# Fitting a minibinder to a Thermaceae acetyltransferase

The surface our binder covers runs from helices bearing aromatic and charged side chains onto neighbouring strands. It belongs to a Thermaceae acetyltransferase, a ribosomal protein N-acetylase.

Target sequence: MRPDWPRFGRVTLKPMAEGLSEEEWRGLYDTFRDPEVAEWNGASPLRTPFWLFKRFVLAENRRKDRLAFVILDEEGAYVGTLELYNLTPEEATLGILLKRERWGQGYGTEAVRAALAYAFGPLGLKRVRLRTFAHNLRARRAFLKAGFREVGESPGPRGQRDVHMEVRREDFSPQA

Starting binder, 67 residues: DIINFIKNLKEEELEELFKKIDPKDRIDIMVIVYEAFRKDKSESGQRKYDILEELIARDLFKQFFNI

Backbone model:
């Protein structure tokens, strides 16, 4: 693991631009195929063949308004993925998926905190935002613990309510 | 056939075609088209690969990240 990769607690964020190992590619693919992960994000489980999935991920990773990471635990094992998208010099939107076996263990909060420290430090952003389902109480609690606050709700495209959350640089405590 | 139809489309028409495909069918159709186009060595064929790849990747990520 390189010392400049974002980290907090047990978590390291490995930039996908560094190139993924086969085990990391498989973990990422399996995360997108998991029915429970898909359901809690309002998606259908991935049906795409593995070789084509890798091409799609690489294509998305070439976008200049997006930074993508795999989340690694203290042993370097794949835990999930995190991205900062709609990236501008001032703000980004955060997305995170964890493999189902790692839910409820604090990895999500640690990954989000690593990303926020990176966003407000090296990237110099002023704000990070996200949306999550109103009924996804686990995700909402994890984001609150990481330093987000709830700032509104809106109807979602599939009839659900989305909660909007944000954290501003001036309110972020990098040591907490 | 659908491969020859798509090969005769202009690059600007590919995005409009993609939008008209039923969302449930997009991945299956794009896999077929993608396989056919990866053997095409022309510059036009390669640009069409790039356009289709970008569209498919964006659609996948929109589903999972509530974009």
């Amino acid at each position: 693991m390189r010392p400049d990769w974002p980290r907090f607690g047990r978590v390291t964020l490995k930039p996908m631009a560094e190139g993924l190992s086969e085990e990391e590619w498989r973990g990422l693919y399996d995360t997108f195929r998991d029915p429970e992960v898909a359901e809690w994000n309002g998606a259908s489980p991935l049906r795409t063949p593995f070789w084509l999935f890798k091409r799609f991920v690489l294509a998305e990773n070439r976008r200049k308004d997006r930074l993508a990471f795999v989340i690694l635990d203290e042993e370097g094992a794949y835990v999930g993925t995190l991205e900062l998208y709609n990236l501008t010099p001032e703000e980004a939107t955060l997305g995170i998926l964890l493999k189902r076996e790692r839910w409820g263990q604090g990895y999500g909060t640690e990954a989000v905190r690593a990303a926020l420290a990176y966003a407000f430090g090296p990237l110099g952003l002023k704000r990070v935002r996200l949306r999550t389902f109103a009924h996804n109480l686990r995700a909402r609690r994890a984001f609150l613990k990481a330093g987000f606050r709830e700032v509104g709700e809106s109807p979602g495209p599939r009839g659900q309510r989305d909660v909007h959350m944000e954290v501003r640089r001036e309110d972020f405590s990098p040591q907490a | 056939d659908i491969i020859n139809f798509i090969k005769n489309l202009k690059e600007e028409e590919l995005e409009e075609l993609f939008k008209k495909i039923d969302p449930k069918d997009r991945i299956d159709i794009m896999v077929i088209v993608y396989e056919a186009f990866r053997k095409d060595k022309s510059e036009s064929g390669q640009r069409k690969y790039d356009i289709l790849e970008e569209l498919i990747a964006r659609d996948l990520f929109k589903q999972f990240f509530n974009i």

Every structure and outcome here is a computed prediction, untested by experiment.

The binder meets this surface with its third and fourth helices and its tail. Each design makes two substitutions in the best binder so far, called the reference, so each outcome belongs to the pair.

## Y34Q/F65T

Binder Tyr34 lies against target Trp51 and Leu52 and hydrogen-bonds to Arg55. Binder Phe65 sits among target Phe32, Glu83, Tyr85 and Gly95 through Leu97. Would Y34Q/F65T be preferred over the starting binder?

Prediction: No, the reference is expected to bind far better. The design has no reliable placement, plausibly because smaller polar groups cannot cover what the rings did.

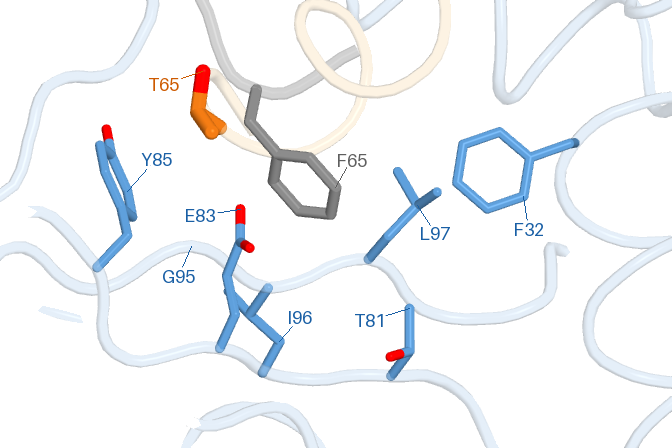
F65T, with the old side chain gray, the new one orange and target residues, including Phe32, Tyr85 and Leu97, blue. These views use one predicted model apiece and draw its polar contacts as dashes; the text follows the consensus of the predictions, so the two can differ.

## Y34F/F64D

Binder Tyr34 hydrogen-bonds to target Arg55, while binder Phe64 rests on target Phe32, Ala38, Ala43 and Leu97. Does Y34F/F64D cost us any binding?

Prediction: Yes, much of the modelled binding is lost. The pose becomes uncertain. Burying aspartate in a nonpolar patch is probably costly, and the missing tyrosine hydroxyl may contribute.

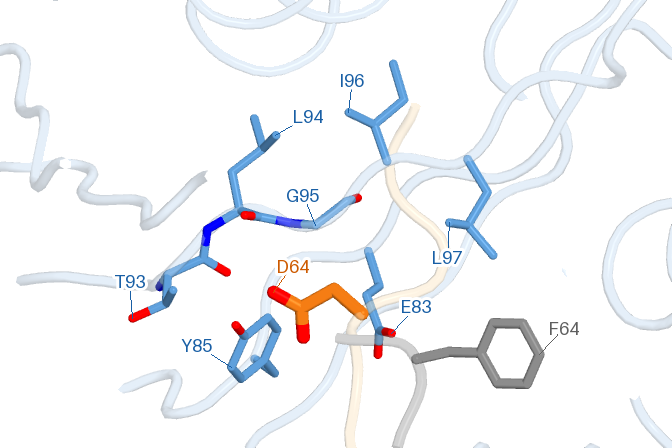
F64D laid onto the reference pose, with target Glu83, Tyr85 and Thr93 through Leu97.

## D28E/R58M

Binder Asp28 forms a salt bridge with target Arg47, and binder Arg58 forms another with target Glu60, beside Arg63. What is the verdict on D28E/R58M?

Prediction: Strongly detrimental. No dependable complex emerges. Methionine removes a like-charge pairing but also the salt bridge, which may matter more, and the longer glutamate may fit poorly.

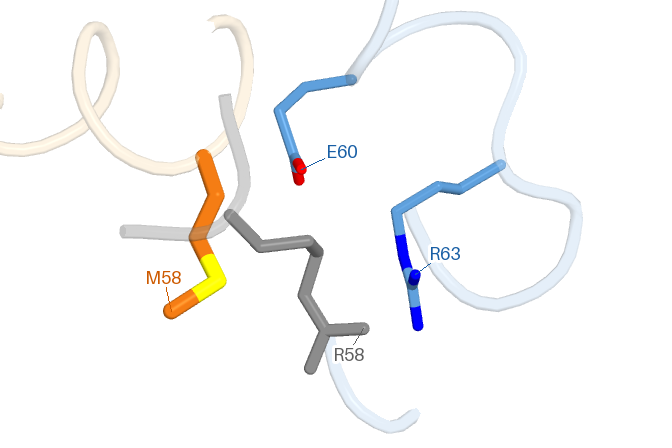
R58M laid onto the reference pose, with target Glu60 and Arg63.

## D28Y/Y34R

Binder Asp28 pairs with target Arg47, and binder Tyr34 meets target Trp51, Leu52 and Arg55. Would D28Y/Y34R engage the target better?

Prediction: No, computed binding heavily favors the reference. The design cannot be placed with confidence. Removing an acid and adding arginine likely suits this arginine-bearing surface poorly.

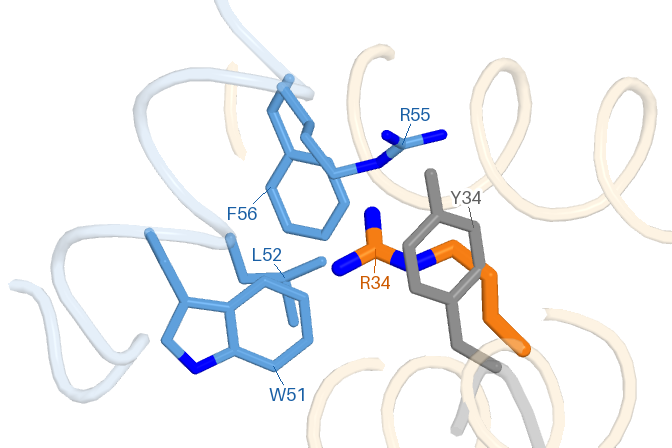
Y34R laid onto the reference pose, with target Trp51, Leu52, Arg55 and Phe56.

## F5K/N66E

Binder Phe5, in the first helix, has no lasting target contact. In the tail, Asn66 hydrogen-bonds to target Asp162 and, through backbone, Arg131. Do we give up any binding with F5K/N66E?

Prediction: No, predicted binding improves, and this becomes the reference. Binder Glu66 only grazes target Tyr85, while binder Ile27 gains target Thr48 and binder Met30 gains target Leu52 and Phe56. The old hydrogen bonds and some fourth-helix packing disappear. The binder may have shifted, but the contacts offer no clear explanation.

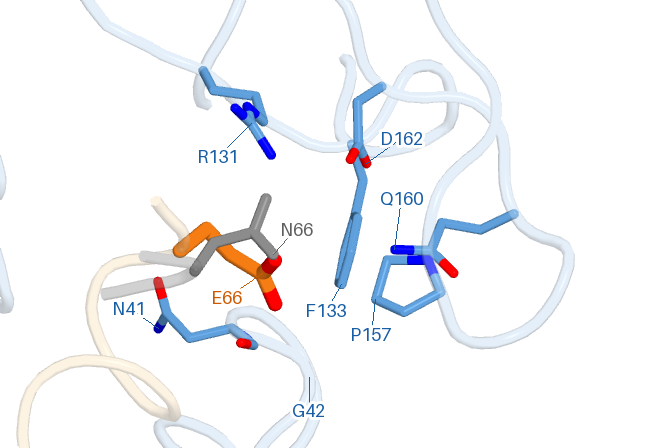
N66E, with target residues including Arg131, Phe133 and Asp162.

## D28W/R58Q

In this reference, binder Asp28 has no steady partner, while binder Arg58 lies against target Glu60 and Arg63. How should we judge D28W/R58Q?

Prediction: Highly detrimental. The binder finds no convincing pose. Tryptophan may be too bulky here, or glutamine may miss the attraction to target Glu60.

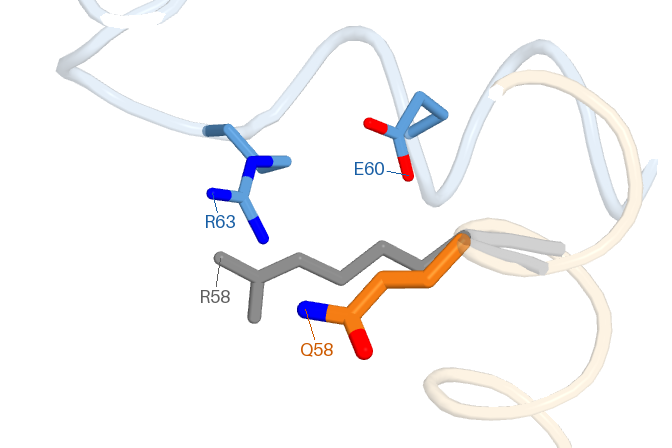
R58Q, with target Glu60 and Arg63.

## M30W/F64M

Binder Met30 touches target Leu52 and Phe56, and binder Phe64 covers the patch around target Phe32 and Leu97. Should we prefer M30W/F64M?

Prediction: No, the reference is modelled to bind much better. The new contacts are uncertain. Both positions stay hydrophobic, so shape may be at fault: tryptophan could crowd its neighbours, and methionine lacks a flat ring.

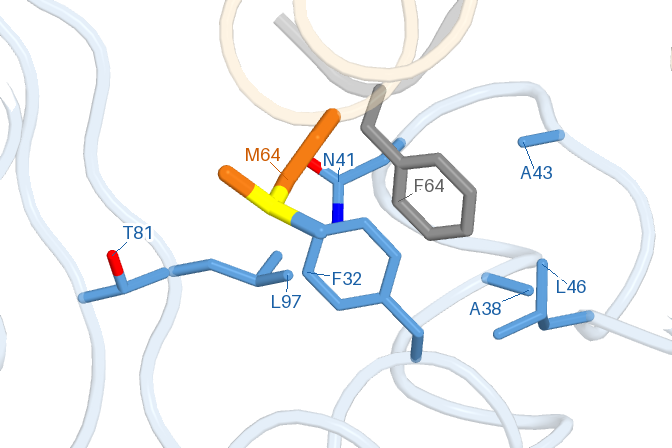
F64M, with target residues including Phe32, Ala38, Ala43 and Leu97.

## K24D/I67H

Binder Lys24, in a loop, just brushes target Arg47, as the binder's terminal Ile67 does target Arg131. Does K24D/I67H cost us anything?

Prediction: No, it gains computed binding, and we carry both substitutions forward. Binder Asp24 makes a backbone hydrogen bond with target Arg47. Binder His67 settles against target Thr132, Phe133 and Pro157 and hydrogen-bonds to Asp162. An acid probably suits the nearby arginine better, while histidine offers both a ring and a polar group.

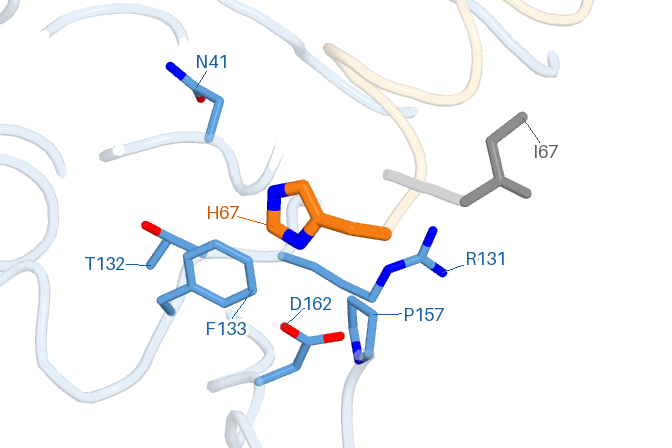
I67H, the old binder laid onto the new pose, with target Thr132, Phe133, Pro157 and Asp162.

## F61K/Q63K

On the binder's fourth helix, Phe61 contacts target Phe32, Val57, Glu60 and Arg66. Binder Gln63 touches target Ala43 and hydrogen-bonds to the Ser44 backbone. Your verdict on F61K/Q63K?

Prediction: Detrimental, by a wide margin. No pose can be trusted. Lysine probably replaces the ring poorly, especially near positive target Arg66, and the glutamine's hydrogen bond may go too.

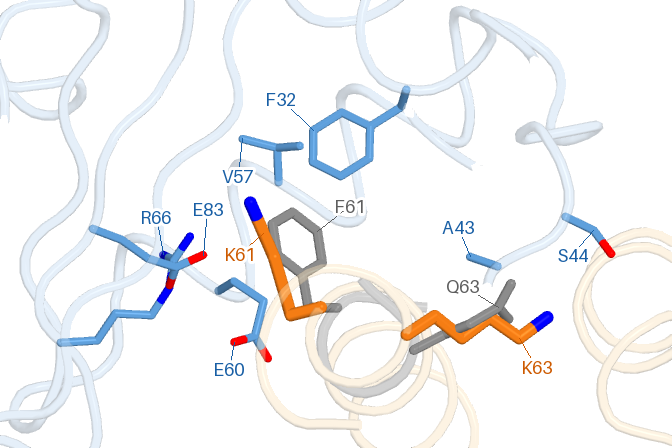
F61K/Q63K, with target residues including Phe32, Ser44, Val57 and Arg66.

## F65R/E66F

Binder Phe65 occupies the site between target Phe32, Glu83 and Leu97, and binder Glu66 leans on target Tyr85. Would F65R/E66F be the better partner?

Prediction: No, its expected binding is far weaker. Binder Arg65 forms salt bridges with target Glu60 and Glu83 but approaches Arg66, and binder Phe66 meets target Arg131, Phe133 and Asp162. Binder His67 trades target Pro157 and Asp162 for hydrogen bonds to Asn41 and Phe133. The new contacts apparently cannot repay the lost packing.

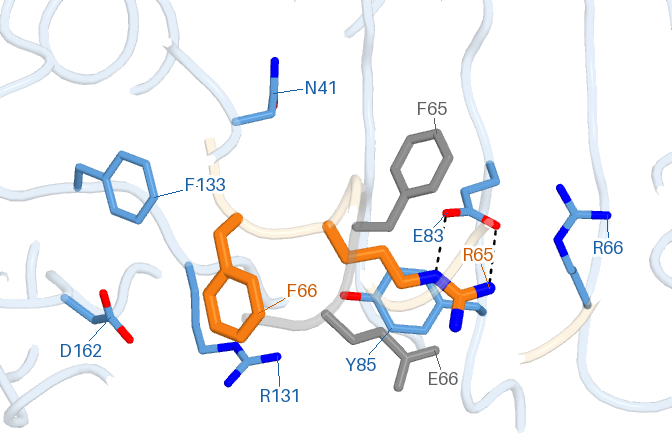
F65R/E66F, with target residues including Arg66, Glu83, Tyr85 and Phe133.

## E53K/F65E

Binder Glu53 forms a salt bridge with target Arg55 and touches Phe56, while binder Phe65 lies beside target Phe32 and Glu83. Is there a price for E53K/F65E?

Prediction: Yes, a large loss of predicted binding. Placement becomes unreliable, perhaps because each new side chain would face a like charge.

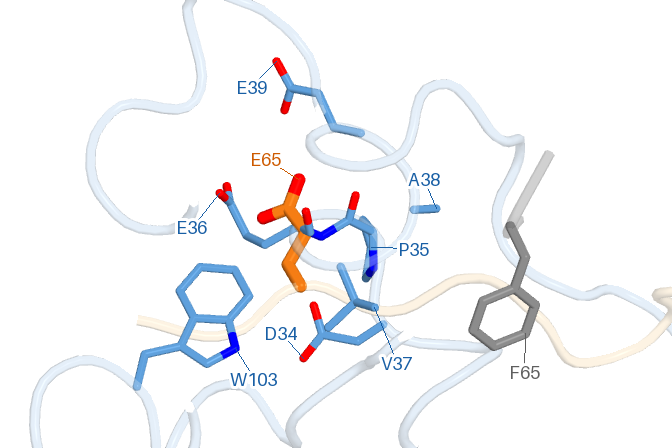
F65E laid onto the reference pose, with target Asp34 through Glu39 and Trp103.

## R58K/F65L

Binder Arg58 pairs with target Glu60. Binder Phe65 spans target Phe32 and the strands, with a backbone hydrogen bond to Tyr85. What do we make of R58K/F65L?

Prediction: Strongly detrimental. Binder Lys58 loses target Glu60 yet stays near Arg63. Binder Leu65 keeps the strand packing but loses target Phe32 and the Tyr85 bond. Preserving charge and hydrophobicity seems insufficient without the original reach and shape.

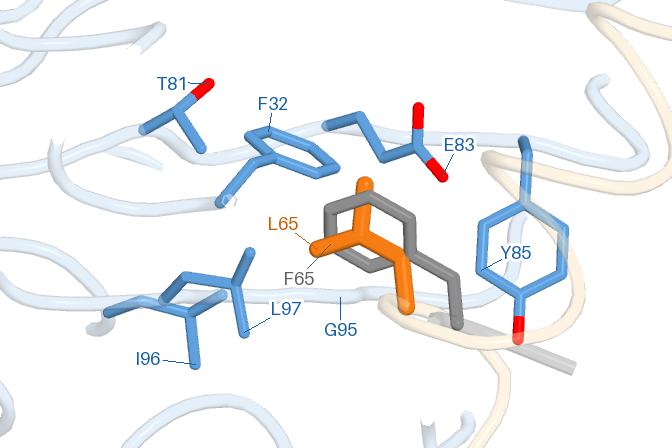
F65L, with target residues including Phe32, Glu83, Tyr85 and Leu97.

## E35L/E54D

Binder Glu35, on the third helix, has no regular partner, and Glu54, on the fourth, only skims target Ala59 and Glu60. Would we choose E35L/E54D over the reference?

Prediction: Yes, it is predicted to bind better and becomes the reference. Binder Leu35 rests against target Trp51, while binder Asp54 remains marginal. Elsewhere, binder Asp24 gains target Ser44 and Arg158 and binder Val31 gains target Phe56, though binder Ile27 and Tyr34 lose packing. Leucine covering the tryptophan may help, but its share is not isolated.

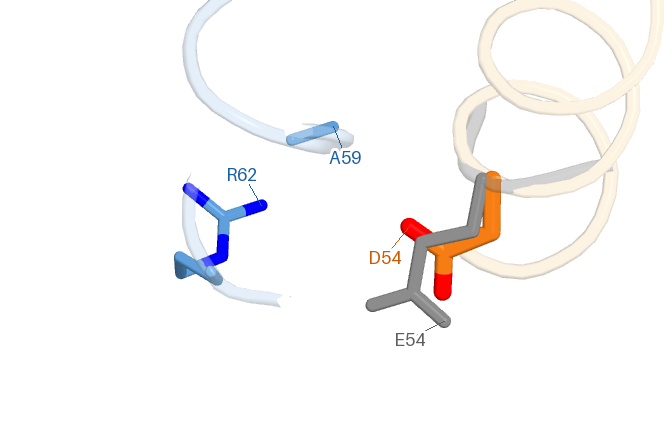
E54D, with target Ala59 and Arg62.

## Y34F/A57G

Binder Tyr34 touches target Leu52 and hydrogen-bonds to Arg55, and binder Ala57 sits against target Phe56. Does Y34F/A57G sacrifice any binding?

Prediction: Yes, modelled binding falls sharply. There is no well-defined pose. Phenylalanine lacks the hydroxyl, while glycine removes a methyl group and may loosen the helix; either could be responsible.

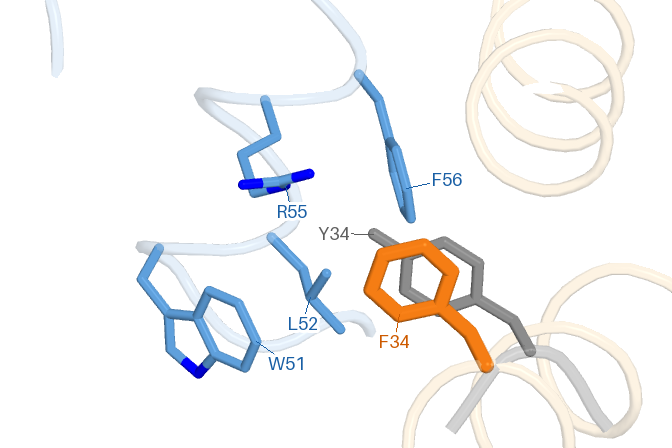
Y34F, with target Trp51, Leu52, Arg55 and Phe56.

## L60V/F61N

Binder Leu60 nestles against target Phe32, Leu46 and Phe53, and binder Phe61 against target Phe32, Val57, Glu60 and Arg66. What is the verdict on L60V/F61N?

Prediction: Severely detrimental. The complex is left uncertain, probably because a shorter valine and a polar asparagine underfill this largely hydrophobic site.

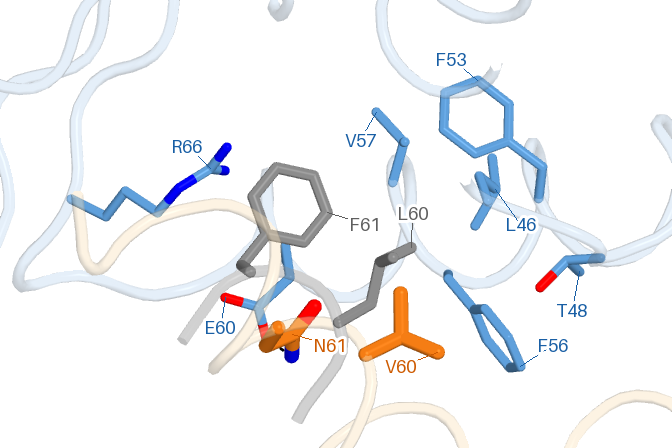
L60V/F61N, with target residues including Leu46, Phe53, Val57 and Glu60.

## What this target wants

The best design overall carries F5K/K24D/E35L/E54D/N66E/I67H and is predicted to bind far better than the start, with a confidently modelled interface.

Final sequence: DIINKIKNLKEEELEELFKKIDPDDRIDIMVIVYLAFRKDKSESGQRKYDILEDLIARDLFKQFFEH

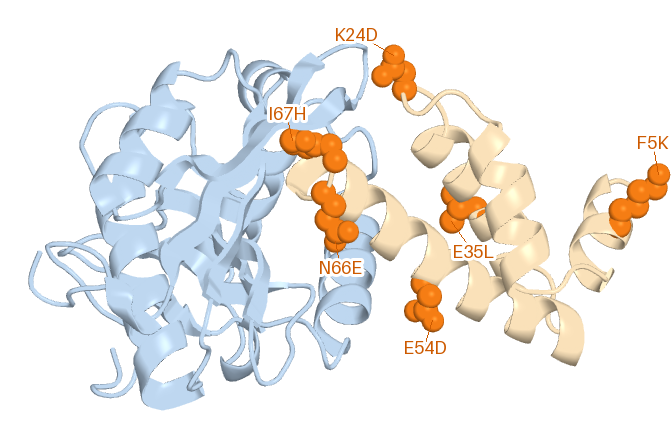
The final complex, target pale blue and binder pale orange, with side chains that differ from the start as orange spheres.

The predictions favor a hydrophobic core of binder Leu60, Phe61, Phe64 and Phe65 around target Phe32. Beside it, they favor keeping binder Arg58 for target Glu60, binder Tyr34 and Glu53 for target Arg55, binder Asp28 for target Arg47, and binder Ala57 for target Phe56.

The gains come at the edges. There the predictions favor an acid at binder position 24 near target Arg47 and Arg158, leucine at 35 against target Trp51, and histidine at 67 beside target Phe133 and Asp162.

They disfavor shrinking or charging the core, facing target arginines with new positive charges, and assuming that a conservative substitution is harmless. Because the substitutions come in pairs, each single-position preference remains an inference.